User: The target is a CRM domain-containing protein, or possibly one domain of it: MSIVLTSAQNRFLRGQAHDLKALLQTGGKGVTPAFVAELEDVLERHELIKVKVAAEDRETRDALIAEIIEHTGCALVQRIGHVAILYRPSKEKRQIVLPRG

The starting antibody Fv, numbered sequentially along each chain: VH: QVHLVQSGSELKKPGASVKVSCKASGYTFGSYIIKWVRQAPGQGLEWMGWINPNLGKSAYAQGFTGRFVFSLDTSVDTAFLEISSLKTEDTGIYYCATTYIVDDNVDDDDGGVAKVWGRGTLVTVSS VL: QSVLTQPPSASGTPGQSVNISCSGSSSNIGDDYVYWYQQLPGTAPKLLIYRDDKRHSGVPDRFSGSKSDTSASLAISGLRSEDEADYYCATQVVSEGVTLFGGGTKLTVL

Predicted complex (target, then binder):
Amino acid sequence: MSIVLTSAQNRFLRGQAHDLKALLQTGGKGVTPAFVAELEDVLERHELIKVKVAAEDRETRDALIAEIIEHTGCALVQRIGHVAILYRPSKEKRQIVLPRG
Amino acid sequence: QVHLVQSGSELKKPGASVKVSCKASGYTFGSYIIKWVRQAPGQGLEWMGWINPNLGKSAYAQGFTGRFVFSLDTSVDTAFLEISSLKTEDTGIYYCATTYIVDDNVDDDDGGVAKVWGRGTLVTVSS
Amino acid sequence: QSVLTQPPSASGTPGQSVNISCSGSSSNIGDDYVYWYQQLPGTAPKLLIYRDDKRHSGVPDRFSGSKSDTSASLAISGLRSEDEADYYCATQVVSEGVTLFGGGTKLTVL
């Protein structure tokens, strides 16, 4: 079950993310179990991350992003070119305080 | 109105330090990143890096990882650039800038490069 | 270290049109939005164009931006003497979290 963000929360996260460096990239095999395991660890540690999605076209990119969301329950904050910006609050150590509204 | 008010001109000798301030108003200070940009005399704009007051993170462009330090005082909504061991080649105008604007709809939101700029602080380093 | 290339100068006469180019690569302009800044003498840069082709608030419609493949262009029609300034293209390389500026173009209105 994916996280639902309000418009204000989404806008806030976009502003927080835009200078971040991508921490992960999908490989030629797409969203593998190994990739998901690493993604789970990185989401838990950082909450807000960028992932490069290696895809030849928009349809393939969007399908890979859907797989990521399905496996992790993260929110898709934004897509820019081949980069997906993802958010999931840490269960163990919350860092980001979202605005209300 | 989002405003960035920078401190006044500085005249320094080589080897000294300088601290440039950038006071933000018109928005929640921690909501958006503050970027720093240098412009040497007669030269173009050079991105130095950024500081994010909400995430407690900063990053420096290549070439700015040594003597340049970004910091914050959130009690007065102010960002700082400190340059230590000043060299004559540090002479230039130092701008702060932020990506925050209020006038756009949420959906246009790649974050941008910078929409609001301070007026700049001239730092002159000479013997 | 700019990887966005602009001509160092451009010129035109009042009433003419001028284009200022910005050349990049697939990893910057090809993937990410382009921004244009005007810097009048002695002043801070001012945003003109964001997201490739959108004019910032208060910018006259004689300024326009465009992008094709790995290059961008700022077009200024109906040149006026007040347009004499330095113009910079910029992009945010989203995957790297870095900002790139072009080297700037000094526009002279003769």

Reply: All structures and binding outcomes here come from a prediction model rather than from measurement.

User: What does arginine in place of heavy Asn52 do? The asparagine hydrogen-bonds to target Gln16.

Reply: Predicted affinity is lower than for the starting design, which remains the reference. No reliable pose emerges; arginine may be too long for this spot.

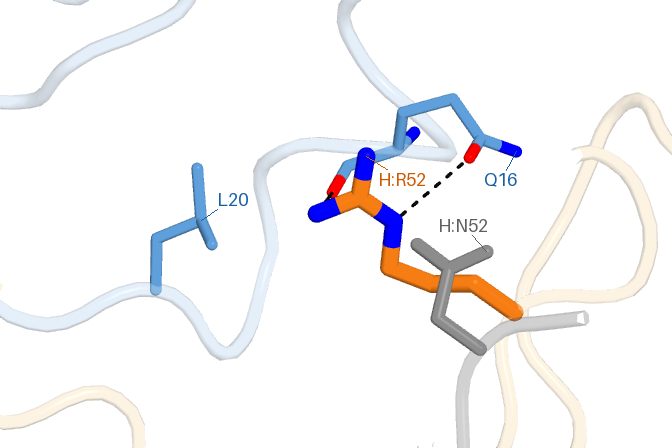
Arginine at heavy 52 near target Gln16 and Leu20, with the old side chain gray, the new orange and the target blue. These views use one predicted model apiece and draw its polar contacts as dashes; the text follows the consensus of the predictions, so the two can differ.

User: And isoleucine in place of light Val94, which rests against target Lys50, Ile80 and Val83 and hydrogen-bonds to Lys50 through its backbone?

Reply: Computed binding hardly moves. Isoleucine keeps those contacts, as befits a similar branched hydrophobic side chain, though heavy Gly30 loses its backbone bond to target Gln16.

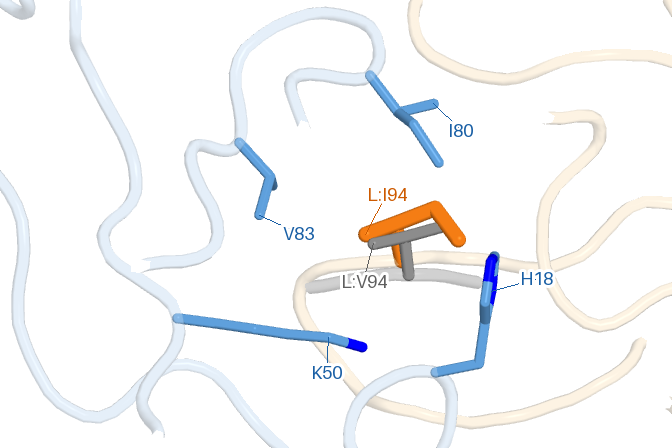
Isoleucine at light 94 with target Lys50, Ile80 and Val83.

User: Take alanine in place of both heavy Gly30 and heavy Asp107, plus glycine in place of light Asp31. Asp107 has no lasting contact, and Asp31 grazes target Ile80, Gly81 and His82.

Reply: The calculation is indifferent. Neither alanine holds on to the target, and the glycine only skims its Gly81. The bond from heavy 30 seems dispensable.

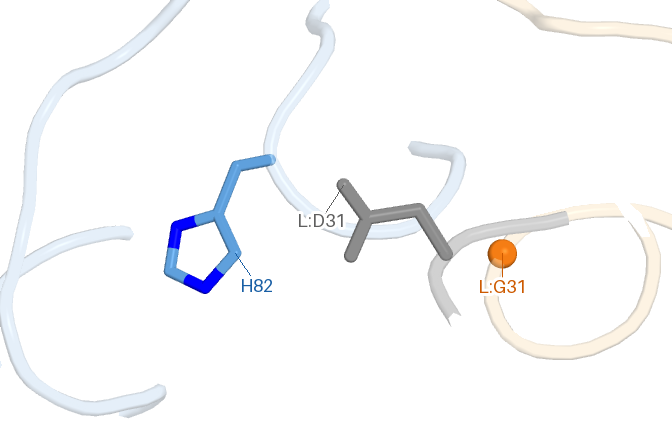
Glycine at light 31 near target His82.

User: How about phenylalanine in place of heavy Thr99, which leans on target His18?

Reply: Predicted affinity is about level. The ring finds no lasting contact and heavy Gly30's bond disappears, so extra bulk apparently buys nothing.

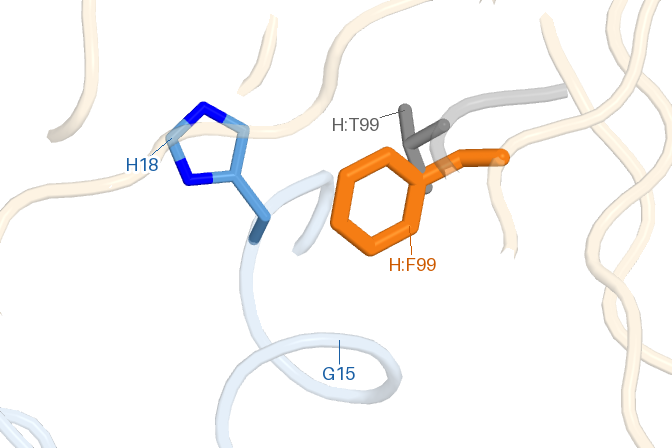
Phenylalanine at heavy 99 with target Gly15 and His18.

User: Consider leucine in place of heavy Lys57, asparagine in place of heavy Asp109 and alanine in place of light Ser95. On the target, Lys57 grazes His46; Asp109 salt-bridges Arg14 and hydrogen-bonds to Gln78; Ser95 touches Lys52 and bonds backbone to backbone with Ala22.

Reply: The modelled interaction is much the same. Leu57 and Asn109 merely brush the target, while Ala95 keeps the backbone bond, which needs no particular side chain. The salt bridge looks nonessential.

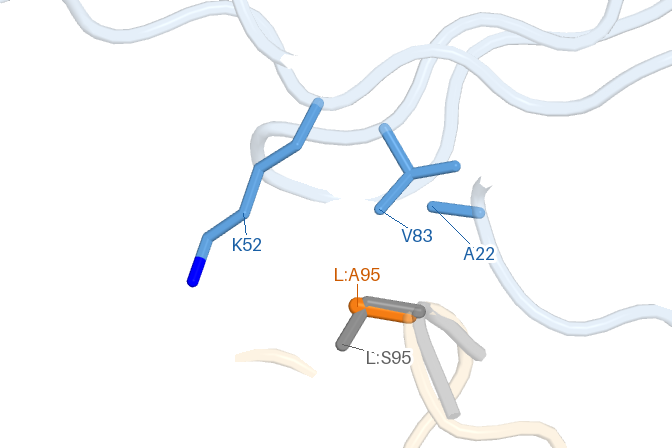
Alanine at light 95 with target Ala22, Lys52 and Val83.

User: What about alanine in place of heavy Gly30, aspartate in place of heavy Asn54 and glycine in place of heavy Asp110? Asn54 lies against target Phe12 and Gln16; Asp110 skims target His18, Gln78 and Ile80.

Reply: Computed binding goes down sharply, with no dependable pose. Ala30 is tolerated in another candidate, so suspicion falls on a charge beside target Phe12 or a loosened loop at heavy 110.

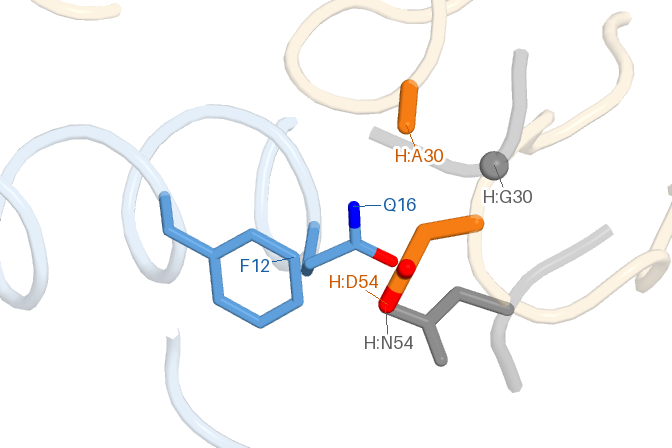
Aspartate at heavy 54 and alanine at heavy 30 near target Phe12 and Gln16.

User: Suppose valine in place of heavy Ser31, tyrosine in place of light Gln92 and lysine in place of light Val94. Ser31's backbone bonds to target Gln16, Gln92 bonds to target His18 and Asp19, and Val94 covers the Ile80 patch.

Reply: This is expected to hurt badly, and the placement becomes uncertain. Lysine might repel target Lys50 and tyrosine might disrupt glutamine's bonds, but their effects cannot be separated.

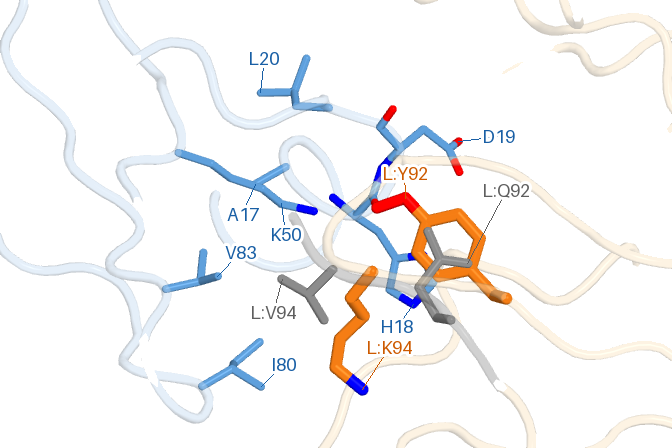
Lysine at light 94 and tyrosine at light 92 with target His18, Asp19, Lys50 and Ile80.

User: Now alanine in place of heavy Gly30, tyrosine in place of heavy Asn52 and serine in place of light Gly97? The first two bond to target Gln16; Gly97 skirts target His18 through Lys21.

Reply: The calculation strongly disfavors it and settles on no pose. As with arginine, a large residue at heavy 52 may be the trouble.

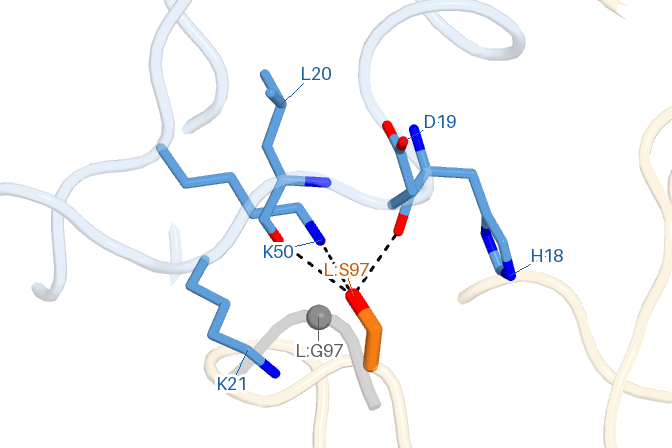
Serine at light 97 with target His18, Asp19, Leu20 and Lys21.

User: Does arginine in place of heavy Lys57, which only grazes target His46, matter?

Reply: Predicted affinity stays put. Arginine salt-bridges target Asp19, and heavy Asp103 gains a backbone bond to target Arg14, but heavy Gly112 loses its bond to target His18. These may cancel.

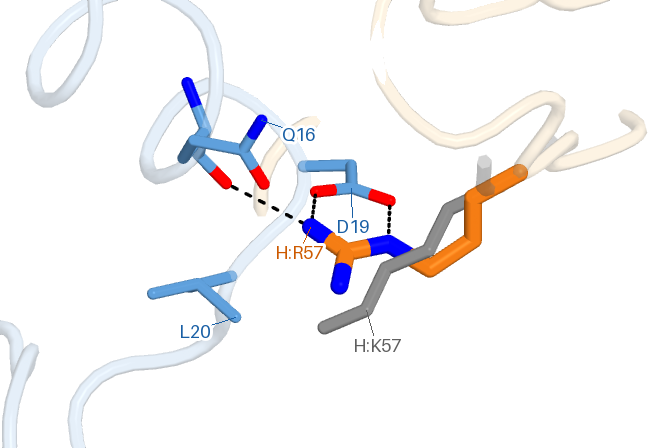
Arginine at heavy 57 with target Gln16, Asp19 and Leu20, the old binder overlaid on the new pose.

User: What of alanine in place of heavy Val106, lysine in place of heavy Asp109 and arginine in place of light Gly97? Respectively, they contact target Arg11, pair with target Arg14 and skirt target Lys21.

Reply: The modelled interaction gets much weaker, leaving no trustworthy pose. Positive charges facing target Arg14 and Lys21 are a plausible cause.

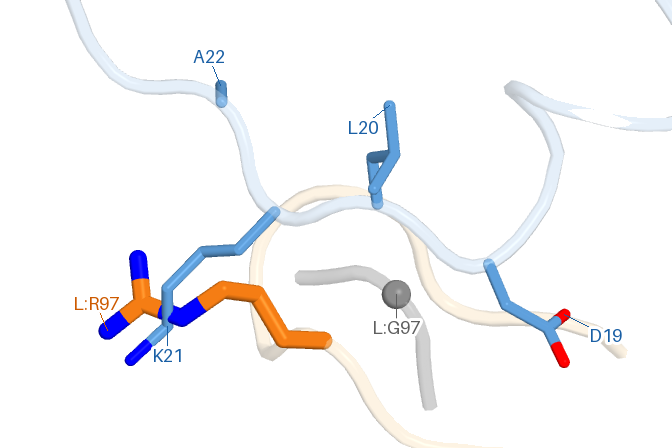
Arginine at light 97 near target Asp19, Leu20 and Lys21, the variant overlaid on the earlier pose.

User: And serine in place of light Gly97 alone, where glycine just brushes target His18 through Lys21?

Reply: Computed binding is essentially unchanged. Serine bonds to the backbone of target His18 and touches Asp19, but amid other shifts heavy Lys35 loses its salt bridge to target Asp19 and heavy Asn52 its bond to Gln16. Since serine is tolerated, heavy Tyr52 looks likelier to explain the earlier combination's drop.

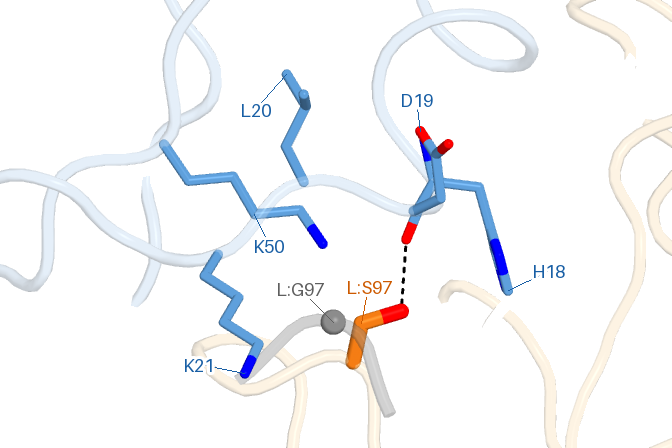
Serine at light 97 with target His18, Asp19 and Lys50.

User: How does histidine in place of heavy Asn54, against target Phe12 and Gln16, fare?

Reply: Predicted affinity is higher, and this candidate becomes the reference. Histidine keeps both contacts, reaches target Val97 and hydrogen-bonds to its backbone, although heavy Leu55 leaves target Ile96. A ring that can both pack and hydrogen-bond probably suits this partly hydrophobic, partly polar site.

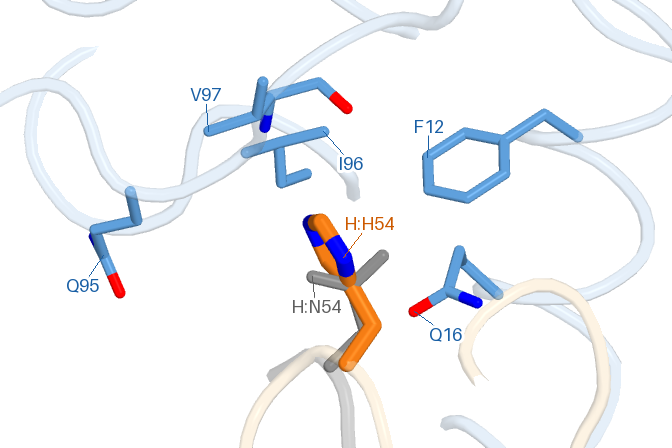
Histidine at heavy 54 with target Phe12, Gln16 and Val97.

User: Take leucine in place of heavy Ser31, threonine in place of heavy His54 and valine in place of light Asp32. They meet target Gln16, Val97 and, faintly, Ile80, respectively.

Reply: Computed binding falls far below the reference, without a credible pose. Threonine is probably too short to reach target Val97, though the other mutations may contribute.

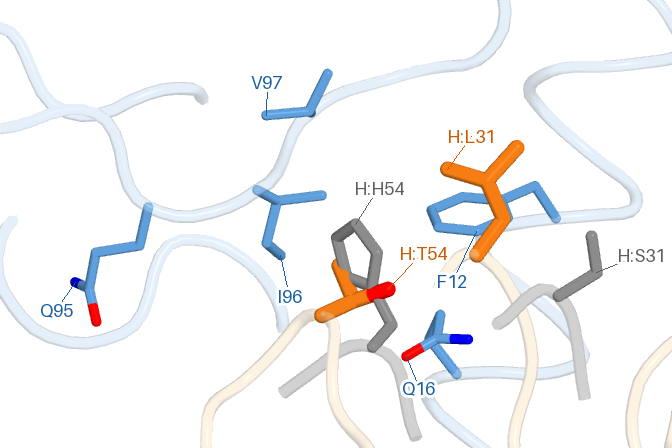
Threonine at heavy 54 and leucine at heavy 31 with target Phe12, Gln16 and Val97.

User: What about threonine in place of heavy Ser31, asparagine in place of heavy His54 and aspartate in place of light Val94, at the target's Gln16, Val97 and Ile80 contacts?

Reply: Predicted affinity is far lower, and the pose is unresolved. Asn54 supports a pose in the starting design, so reversion alone seems insufficient; a charge against target Ile80 and Val83 may add to the cost.

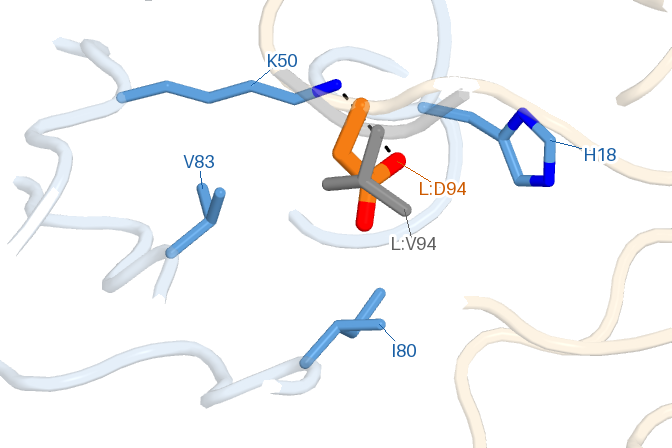
Aspartate at light 94 with target Lys50, Ile80 and Val83.

User: Consider methionine in place of heavy Tyr32, lysine in place of heavy Gly112 and isoleucine in place of light Asp31. In the reference, these touch target Gly15, graze target His18 and hydrogen-bond to target His82, respectively.

Reply: The set is heavily disfavored by the calculation. With no firm pose, contacts cannot explain it, though lysine may not fit where glycine sits.

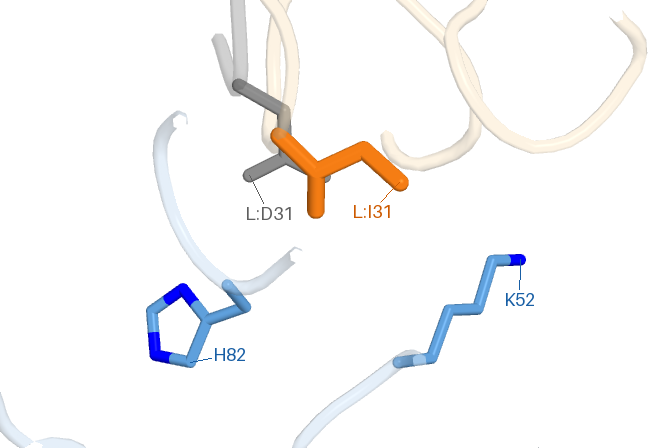
Isoleucine at light 31 with target Lys52 and His82.

User: And valine in place of heavy Ile33, leucine in place of heavy Asp109 and arginine in place of light Gly97? Ile33 and Gly97 both skim target Asp19, while Asp109 rests on target Arg14.

Reply: The modelled interaction weakens greatly, and no convincing pose appears. Both candidates with light Arg97 fare this way, suggesting crowding or repulsion near target Lys21, but both also change heavy 109.

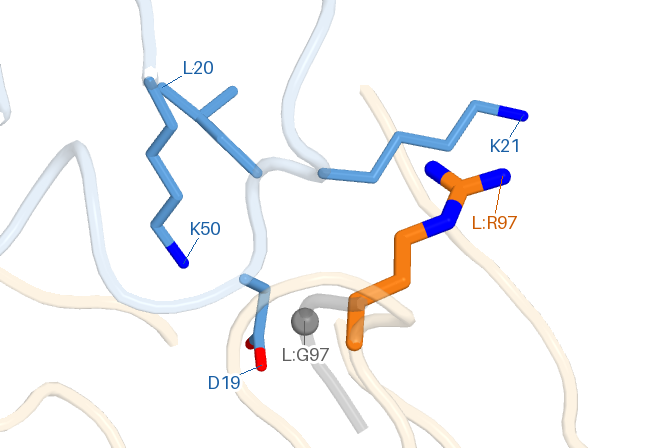
Arginine at light 97 with target Asp19, Lys21 and Lys50.

User: Suppose phenylalanine in place of heavy Ser31, valine in place of heavy Thr99 and glutamate in place of light Asp31. Their current target partners are Gln16, His18 and His82, respectively.

Reply: This is expected to help, and all three mutations join the reference. Phe31 keeps the backbone bond to target Gln16 and nestles against target Phe12 and Pro99. Val99 still touches target His18, Glu31 only brushes His82, and heavy Leu55 regains target Ile96. The aromatic packing is a plausible source of the gain, but no candidate isolates it.

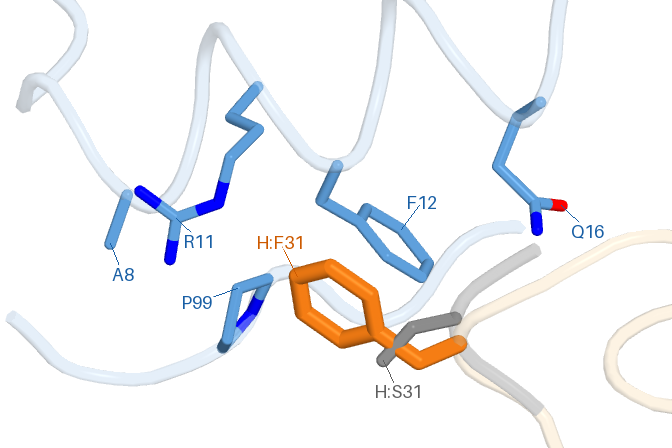
Phenylalanine at heavy 31 with target Phe12, Gln16 and Pro99.

User: What does glutamate in place of light Val94, against target Lys50, Ile80 and Val83, do?

Reply: Computed binding goes down, so valine stays. Glutamate keeps those contacts and salt-bridges target Lys50, but light Ser95 slips off target Lys52 and heavy Leu55 off Ile96. Putting a charge against hydrophobic residues probably costs more than the bridge returns.

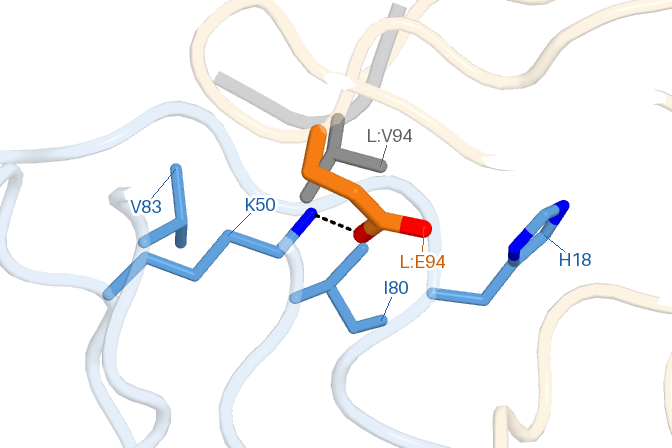
Glutamate at light 94 with target Lys50, Ile80 and Val83.

User: Which design comes out best, and what does this target want?

Reply: The best carries heavy Phe31, His54 and Val99 with light Glu31: VH: QVHLVQSGSELKKPGASVKVSCKASGYTFGFYIIKWVRQAPGQGLEWMGWINPHLGKSAYAQGFTGRFVFSLDTSVDTAFLEISSLKTEDTGIYYCATVYIVDDNVDDDDGGVAKVWGRGTLVTVSS VL: QSVLTQPPSASGTPGQSVNISCSGSSSNIGEDYVYWYQQLPGTAPKLLIYRDDKRHSGVPDRFSGSKSDTSASLAISGLRSEDEADYYCATQVVSEGVTLFGGGTKLTVL

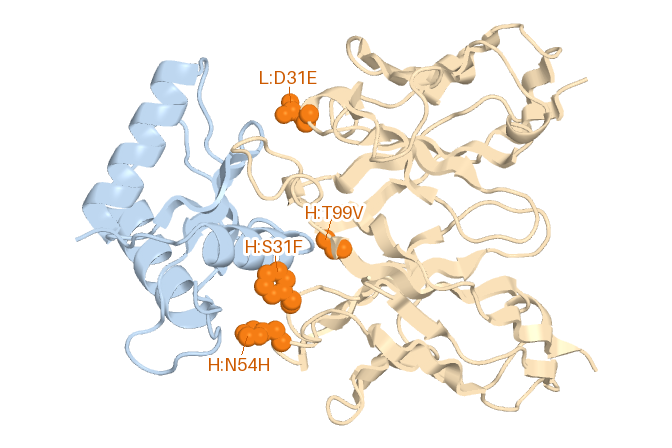
The final complex, target pale blue and binder pale orange, with side chains that differ from the start as orange spheres.

Its predicted affinity is far higher than the starting design's, though the modelled interface is only moderately certain.

The predictions favor rings around target Phe12: histidine at heavy 54, which also bonds to target Val97, and, less certainly, phenylalanine at heavy 31. They favor a compact polar residue at heavy 52 for target Gln16, and valine or isoleucine at light 94 for target Ile80 and Val83. Heavy Lys35 pairs with target Asp19, while light Gln92 and heavy Val99 meet target His18, although those roles are less well tested.

They disfavor bulk at heavy 52 and charge at light 94, and, on evidence from combinations only, arginine at light 97 and aspartate or threonine at heavy 54. An added salt bridge does not by itself raise computed binding.